Shaping an antibody against an acyl carrier protein

How does an antibody grip a surface where exposed backbone, small polar side chains and greasy patches lie side by side? Polar groups that give up water need new hydrogen-bond partners, while nonpolar ones need a close fit. That is the problem posed by a loop and its neighbouring helices on an acyl carrier protein from Planctomycetota.

The target sequence: MVLDQVRACMAKALKLDPSAVGSVNLNTTAADLPGWTSVTHLALVLELETAFKIRFDNDEIVSLGSVEAIMEALSRKGITQ

The starting antibody Fv: VH: EVQLVESGGGLVQPGGSLRLSCAASGFTFRNYDMHWVRQAPGKGLEWVGLITPYTGEAIYDPKFQDRATISADNSKNTAYLQMNSLRAEDTAVYYCARDGLFRLDYWGQGTLVTVSS VL: DIQMTQSPSSLSASVGDRVTITCRASRDIDGRLNWYQQKPGKAPKVLIYYTSHLEEGVPSRFSGSGSGTDYTLTISSLQPEDFATYYCLQIYEFPQTFGQGTKVEIK

Here is the predicted structure of the unmutated complex.
């Protein structure tokens, strides 16, 4: 599932506990999670690019502050599972 | 309703020390990096450093690293800037600001530190 | 450190004028540049982040552009409340560094 892969990227980049990973859903934003900061956000973008073999541009990077936004951006790049 | 309030400024002799506080409210404090920025009278803005309250890690402009400590107390929703070995050139208004991803979206009113020779 | 150089240091303009302020980085900063406005006695306020993204609540007469080392803030039709000092900030690397500021004054 694409959402499960996104959760894995977030867990690694934001250093989330396993229990926090399971509670990540489409409504989760940077404001909801400790550890989702400007520095770790760039790490998250890199993890997503690696995992899905894609590139985000600067306009996309600044818009990826929620799980819903990440899922929408992946969908626009043809990542639909 | 996001508020940041700096305090702890005042008059200090050269060589002295101060601890500045940034009391935060209206948001989940430990989820946001907090920056310190200063401005000497009539001069521009200068970045001092930041704290990640979740991890307790701080990043400094190297020119301050020997004599500054940035910290946070999550139980008090407060960030701190400790400055030691103060000099006349440290006279400035000191601001704290919240990092709302890629920008400093809320700032406090600032607190004036005057280092009198 | 990355040095940020703003031009001009100051300018005089009339209400309704188009104002352009530039910021040059000493190295490529990949669009990681913000613009702040500061009025006398007040804290700075973010206008634009990541080159061109307008902060919520900021009027659409403000816009940003640029790439590499060269960045521009434009005010399309200057208003009385826009007389202030403007700063760029690079957020590409630590330490983050401000430009020296551009003071926009009434002509």
């Amino acid at each position: 599932m694409v959402l499960d892969q996104v959760r894995a990227c977030m867990a690694k980049a934001l250093k989330l506990d396993p229990s926090a990973v399971g509670s990540v859903n489409l409504n989760t934003t940077a404001a909801d999670l400790p550890g989702w900061t400007s520095v770790t956000h760039l790490a998250l973008v890199l993890e997503l690019e690696t995992a899905f073999k894609i590139r985000f541009d600067n306009d996309e990077i600044v818009s990826l502050g929620s799980v819903e936004a990440i899922m929408e951006a992946l969908s626009r790049k043809g990542i639909t599972q | 309703e996001v508020q940041l309030v700096e305090s702890g400024g005042g008059l200090v002799q050269p060589g002295g020390s101060l601890r500045l506080s940034c009391a935060a409210s209206g948001f989940t404090f430990r989820n946001y990096d907090m920056h310190w920025v200063r401005q000497a009278p009539g001069k521009g803005l200068e970045w001092v450093g930041l704290i990640t309250p979740y991890t307790g890690e701080a990043i400094y402009d190297p020119k301050f690293q020997d004599r500054a400590t940035i910290s946070a107390d999550n139980s008090k929703n407060t960030a701190y800037l400790q400055m030691n070995s103060l000099r006349a050139e440290d006279t400035a208004v000191y601001y704290c600001a919240r990092d709302g991803l890629f920008r400093l979206d809320y700032w406090g009113q600032g607190t004036l530190v005057t280092v009198s020779s | 450190d990355i040095q940020m150089t703003q031009s001009p240091s100051s300018l005089s303009a009339s209400v309704g004028d188009r104002v352009t302020i530039t910021c040059r980085a000493s190295r490529d900063i990949d669009g990681r540049l913000n613009w702040y406005q500061q009025k006398p006695g007040k804290a700075p306020k973010v206008l634009i982040y990541y080159t061109s993204h307008l902060e919520e609540g900021v009027p659409s007469r403000f816009s940003g552009s640029g790439s590499g080392t060269d960045y521009t803030l434009t005010i399309s039709s200057l208003q009385p409340e826009d007389f202030a000092t403007y700063y760029c900030l690079q957020i590409y690397e630590f330490p983050q560094t401000f430009g020296q500021g551009t003071k926009v004054e009434i002509k």

Residues are numbered sequentially along each chain, not by an antibody scheme. At the outset, the heavy-chain loops meet the target's loop from Ala30 to Thr37 and the helix beginning at Ser38, while the light chain reaches that helix and another bearing Asn58, Asp59 and Val62. Each step modifies the best design so far, the incumbent. All structures and changes in binding here are computed, not measured.

Step 1. Light-chain Ser52Asn makes predicted binding no different. The serine, in CDR-L2, only grazes the target's Asp59, and asparagine does the same. Exchanging small polar side chains at this rim position appears to matter little, and the starting design remains the incumbent.

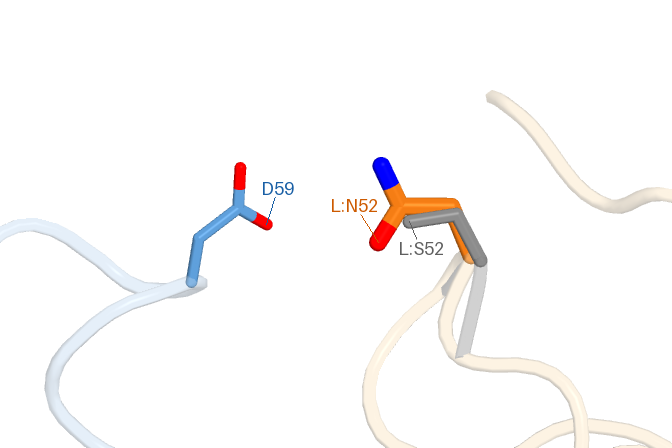
Light-chain Ser52Asn, with the old side chain in gray, the new one in orange and the target's Asp59 in blue. Each close-up shows one of several predicted models, with close polar atoms joined by dashes; the discussion ignores those that don't recur across predictions.

Step 2. In the heavy-chain Tyr54Pro variant, the modelled interaction with the target is strengthened. The CDR-H2 tyrosine lies against the target's Pro34 and Gly35, whereas proline sits against Gly35 and Thr37. In CDR-H1, heavy-chain Asp33 gains hydrogen bonds to the target's Thr37 and the backbone of Ser38 and Val39, although heavy-chain Asn31 and Tyr32 give up packing against the target loop. The compact, rigid proline may let the aspartate settle against the start of the helix. The substitution is carried forward.

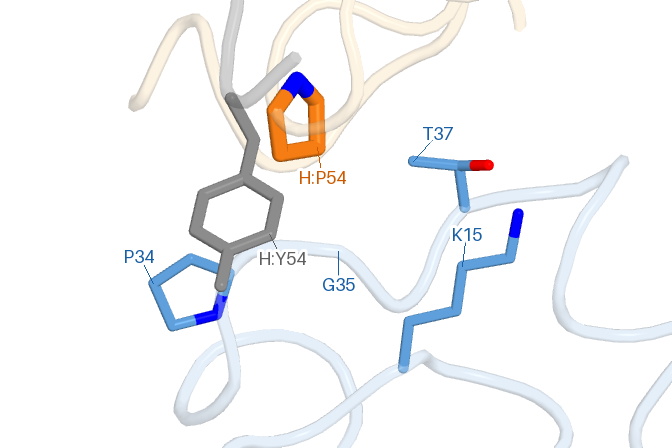
Heavy-chain Tyr54Pro, with the target's Lys15, Pro34, Gly35 and Thr37.

Step 3. Against the incumbent, the heavy-chain Asp33Asn variant loses heavily on predicted affinity. Aspartate hydrogen-bonds to the target's Thr37, Ser38 and Val39, but with asparagine the antibody cannot be placed reliably, so its contacts are unknown. The side chains are nearly the same size, which points to charge and bonding pattern. A helix's first turn exposes backbone NH groups, and a carboxylate probably suits them much better than a neutral amide. Aspartate stays.

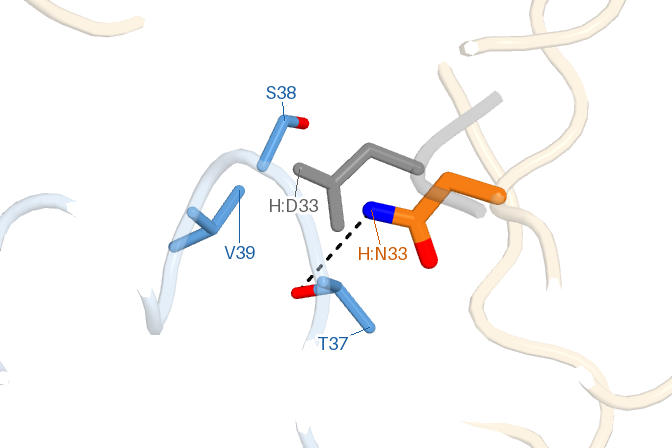
Heavy-chain Asp33Asn, with the target's Thr37, Ser38 and Val39.

Step 4. With heavy-chain Arg30Leu in place, the binder is predicted to outperform the incumbent. The CDR-H1 arginine merely skims the target's Pro34, Gly35 and Thr37. Leucine rests on that proline, and its backbone hydrogen-bonds to the backbone of Gly35. Next door, heavy-chain Asn31 shifts its hydrogen bonding from the backbone of the target's Ala31 to that of Ala30 and Leu33. A nonpolar side chain plausibly fits the proline ring better and draws the loops together. Leucine is kept.

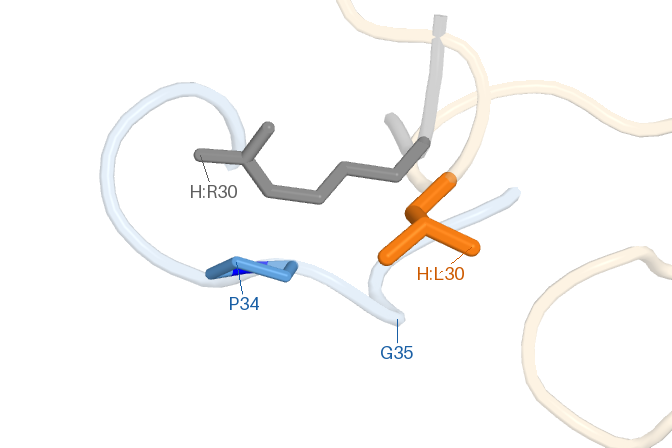
Heavy-chain Arg30Leu, with the target's Pro34 and Gly35.

Step 5. Heavy-chain Asp33Leu seems to diminish computed affinity sharply. The aspartate's network with the target's Thr37, Ser38 and Val39 disappears, and the antibody docks differently, with leucine touching Ser38 and bonding to it through its own backbone. A hydrocarbon side chain cannot accept hydrogen bonds, so this too suggests that the site needs a carboxylate. The incumbent stands.

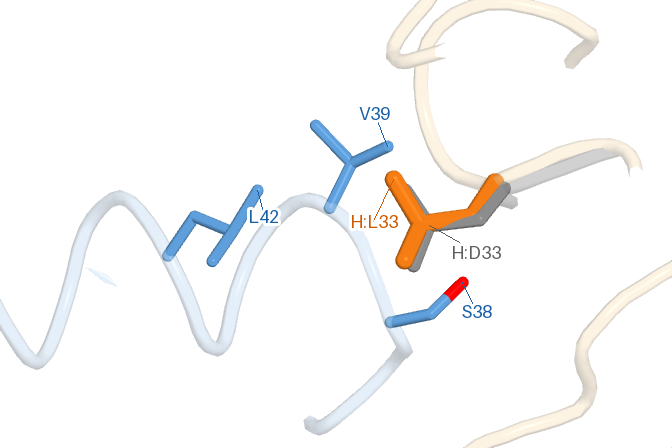
Heavy-chain Asp33Leu, with the old binder laid onto the new pose beside the target's Ser38, Val39 and Leu42.

Step 6. Heavy-chain Asn31Thr on the binder: predicted binding is up against the incumbent. The CDR-H1 asparagine bonds to the target's backbone at Ala30 and Leu33. Threonine bonds to it at Ala31 instead, and also nestles against Ala31, Asp32 and Leu33. With a hydroxyl and a methyl on one short branch, it can offer both polar contact and packing, which may explain the gain. This variant becomes the incumbent.

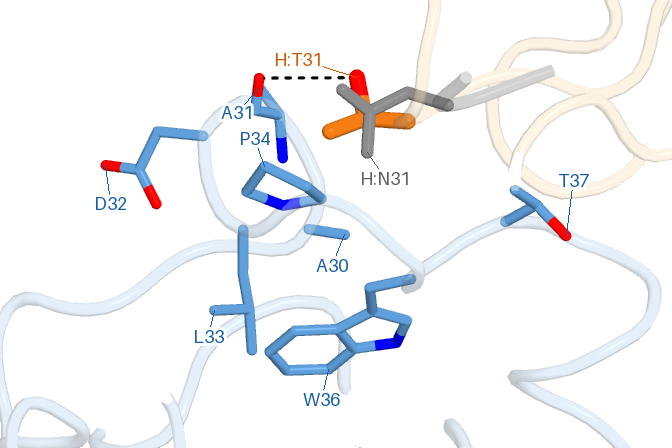
Heavy-chain Asn31Thr, with target loop residues including Ala30, Ala31, Asp32 and Leu33.

Step 7. Heavy-chain Thr55Leu makes no real difference to predicted binding. The CDR-H2 threonine has no lasting contact with the target, while leucine reaches the target's Lys15. Leaning on a flexible lysine outside the main site is probably worth little, and threonine is retained.

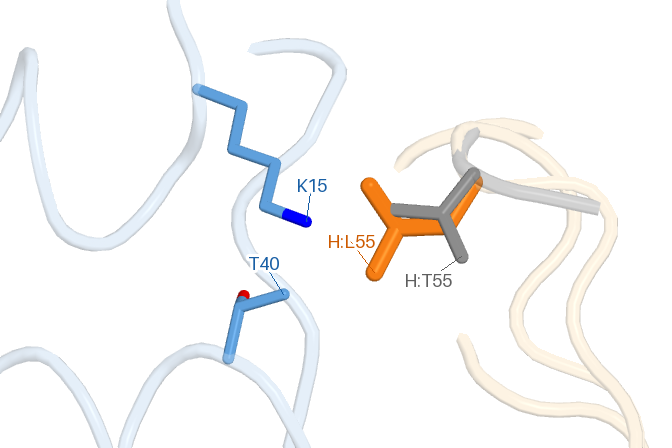
Heavy-chain Thr55Leu, with the target's Lys15 and Thr40.

Step 8. In the heavy-chain Pro54Asn variant, the modelled interaction is greatly weakened. Asparagine trades proline's seat on the target's Gly35 and Thr37 for Pro34 and Gly35, the residues the original tyrosine touched. Heavy-chain Asp33 also loses its hydrogen bond to the backbone of the target's Ser38. Proline may hold CDR-H2 in a shape that supports the neighbouring network, and it stays.

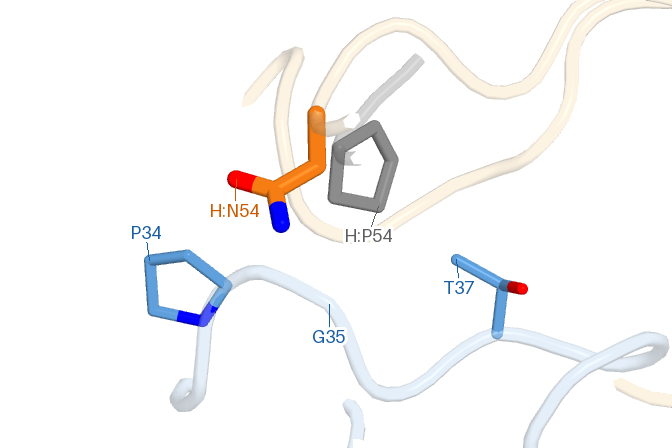
Heavy-chain Pro54Asn, with the target's Pro34, Gly35 and Thr37.

Step 9. Against the incumbent, the light-chain Ser52Lys variant ties on predicted affinity. The serine by now makes no consistent contact, and lysine forms a salt bridge with the target's Asp59. Exposed ion pairs often only repay the cost of shedding water and ordering a long side chain, which may be the case here. The lysine is not adopted.

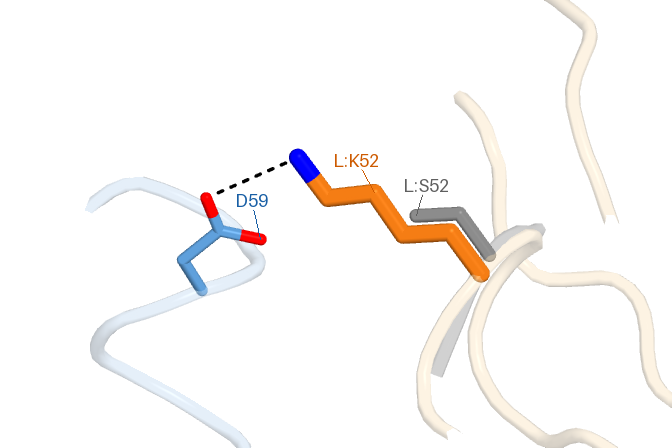
Light-chain Ser52Lys, with the target's Asp59.

Step 10. With heavy-chain Thr52Val + Phe102Leu in place, the binder is expected to outperform the incumbent. In CDR-H2, threonine only brushes the target's Thr37, Val39 and Thr40, while the similarly shaped but nonpolar valine presses against Val39. In CDR-H3, phenylalanine spreads over the target's Ser38, His41, Leu42, Ile61 and Val62. Leucine keeps just the packing with Leu42 and the bond from its own backbone to Ser38, and heavy-chain Asp99 gains close contact with that serine. A better hydrophobic match or relief from crowding could be responsible, but neither substitution is tested alone. Both are carried forward.

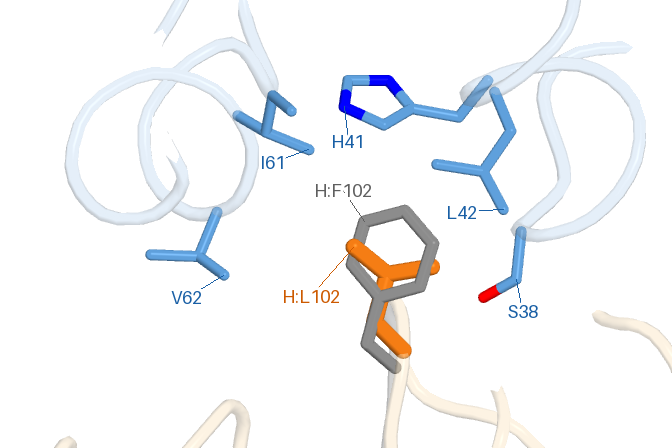
Heavy-chain Phe102Leu, with the target's Ser38, His41, Leu42, Ile61 and Val62.

Step 11. Light-chain Asp30Glu seems to leave computed affinity intact. This CDR-L1 residue hydrogen-bonds to the target's Asn58 through its own backbone both before and after, so a longer acidic side chain presumably has little to add. The incumbent is unchanged.

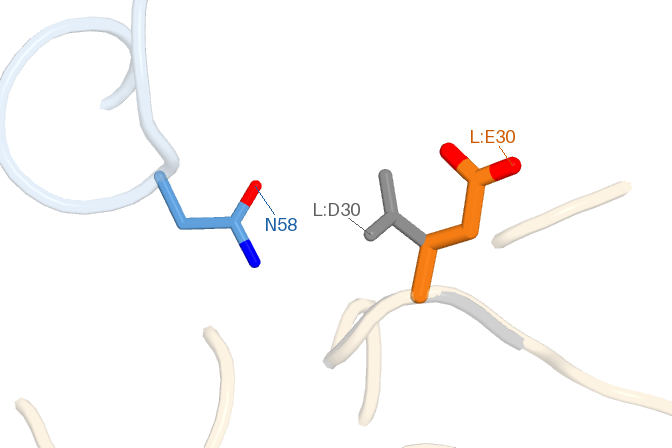
Light-chain Asp30Glu, with the target's Asn58.

Step 12. Heavy-chain Leu102Asn on the binder: predicted binding is down against the incumbent. The bond from its backbone to the target's Ser38 survives, but the packing against Leu42 is gone. Elsewhere, light-chain Arg32 gains a hydrogen bond to the target's Asn58, and heavy-chain Thr31 loses touch with the target's Asp32. Phenylalanine and leucine both cover the target's Leu42, and a polar amide is probably a poor partner for it. Leucine stays.

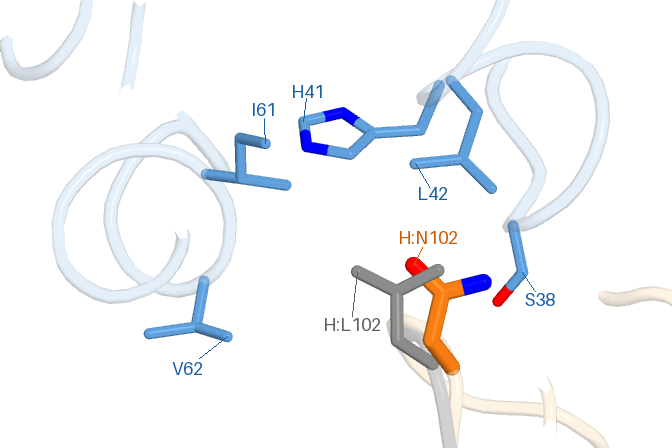
Heavy-chain Leu102Asn, with the target's Ser38, His41, Leu42, Ile61 and Val62.

Step 13. Heavy-chain Leu101Ala leaves predicted binding about the same. Trimming this CDR-H3 side chain removes its contact with the target's His41, while its backbone still bonds to Ser38. Heavy-chain Thr31 also loses its hydrogen bond to the target's Ala31 and its contact with Asp32. The backbone may be what counts at the trimmed position, though the contacts do not explain why the other losses cost so little. The incumbent keeps its leucine.

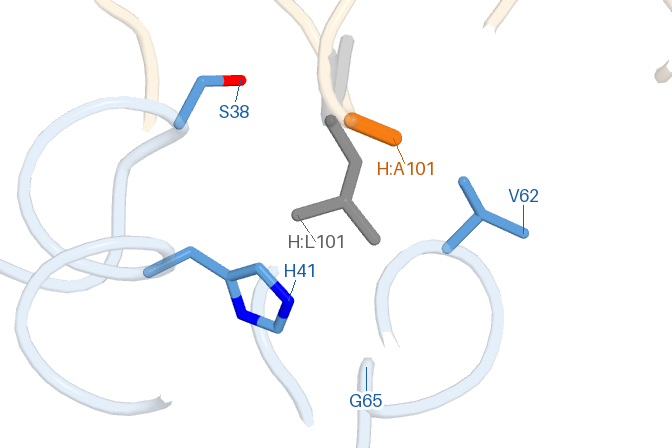
Heavy-chain Leu101Ala, with the target's Ser38, His41, Val62 and Gly65.

Step 14. In the heavy-chain Pro54Lys variant, the modelled interaction is weakened. Like tyrosine and asparagine, lysine lies against the target's Pro34 and Gly35 and lacks proline's contact with Thr37. Heavy-chain Thr31 picks up the target's Pro34, while heavy-chain Asp99 loses its packing against the target's Ser38. Aromatic, polar and charged residues all trail proline here, which suggests that its shape and rigidity are what matter. Proline is retained.

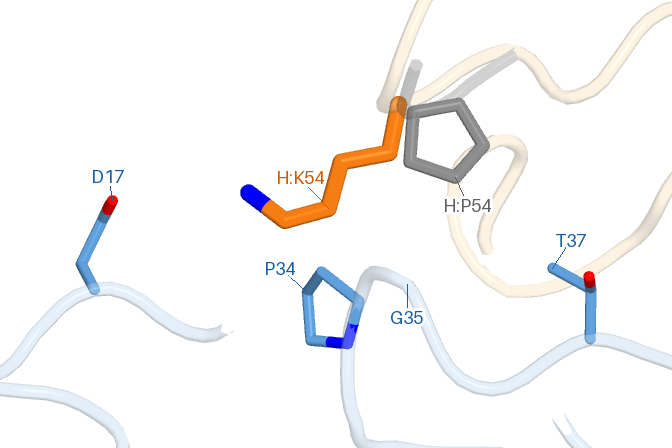
Heavy-chain Pro54Lys, with the target's Asp17, Pro34, Gly35 and Thr37.

Step 15. Against the incumbent, the heavy-chain Thr31Ser + Asp33Gly variant loses on predicted affinity by a wide margin. Serine shrinks the side chain that fits against the target's Ala31, Asp32 and Leu33, and glycine removes the carboxylate that bonds to Thr37, Ser38 and Val39. No dependable binding arrangement emerges. Steps 3 and 5 make the missing aspartate a likely contributor, but the effects of these substitutions cannot be separated. Neither is kept.

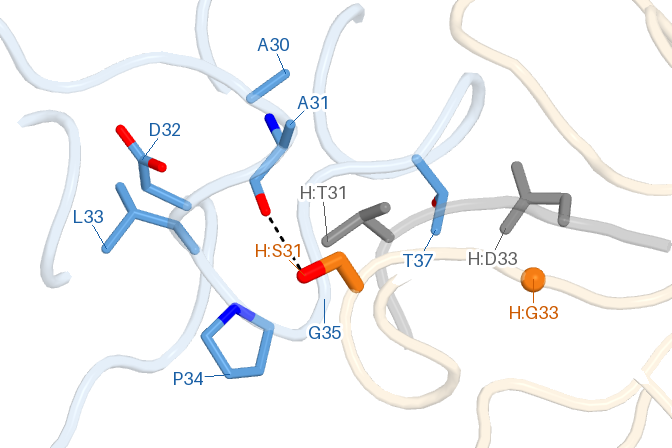
Heavy-chain Thr31Ser + Asp33Gly, with the target's Ala30 through Gly35 and Thr37.

The best design is the one from step 10, heavy-chain Arg30Leu + Asn31Thr + Thr52Val + Tyr54Pro + Phe102Leu with the original light chain. It is predicted to bind far better than the starting antibody, and its interface is modelled with confidence.

Its sequence: VH: EVQLVESGGGLVQPGGSLRLSCAASGFTFLTYDMHWVRQAPGKGLEWVGLIVPPTGEAIYDPKFQDRATISADNSKNTAYLQMNSLRAEDTAVYYCARDGLLRLDYWGQGTLVTVSS VL: DIQMTQSPSSLSASVGDRVTITCRASRDIDGRLNWYQQKPGKAPKVLIYYTSHLEEGVPSRFSGSGSGTDYTLTISSLQPEDFATYYCLQIYEFPQTFGQGTKVEIK

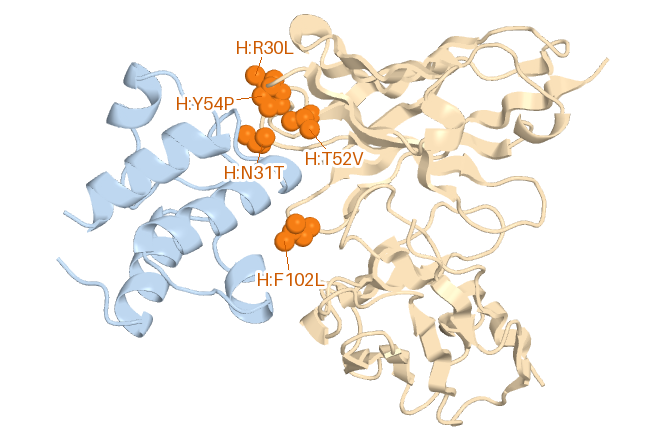
The whole final complex, with the target in pale blue, the binder in pale orange and the side chains that differ from the start as orange spheres.

What does this target want from a binder? Above all, the predictions favor heavy-chain Asp33, a carboxylate facing the target's Thr37, Ser38 and Val39 where the helix begins. Along the preceding target loop, they favor nonpolar heavy-chain Leu30, branched and hydrogen-bonding heavy-chain Thr31, and rigid heavy-chain Pro54. On the helix, they favor aliphatic heavy-chain Val52 and Leu102, introduced as a pair, against the target's Val39 and Leu42. Heavy-chain Asp99 and the CDR-H3 backbone supply further hydrogen bonds to the target's Ser38.

Light-chain Tyr49, Tyr50 and His53 cover the target's Val62 and its neighbours in the model, though no step tests them. Extra rim contacts with the target's Lys15 or Asp59 bring no predicted gain. The changes the predictions warn against are all in the heavy chain: removing the carboxylate at 33, replacing the proline at 54, and putting a polar amide at 102.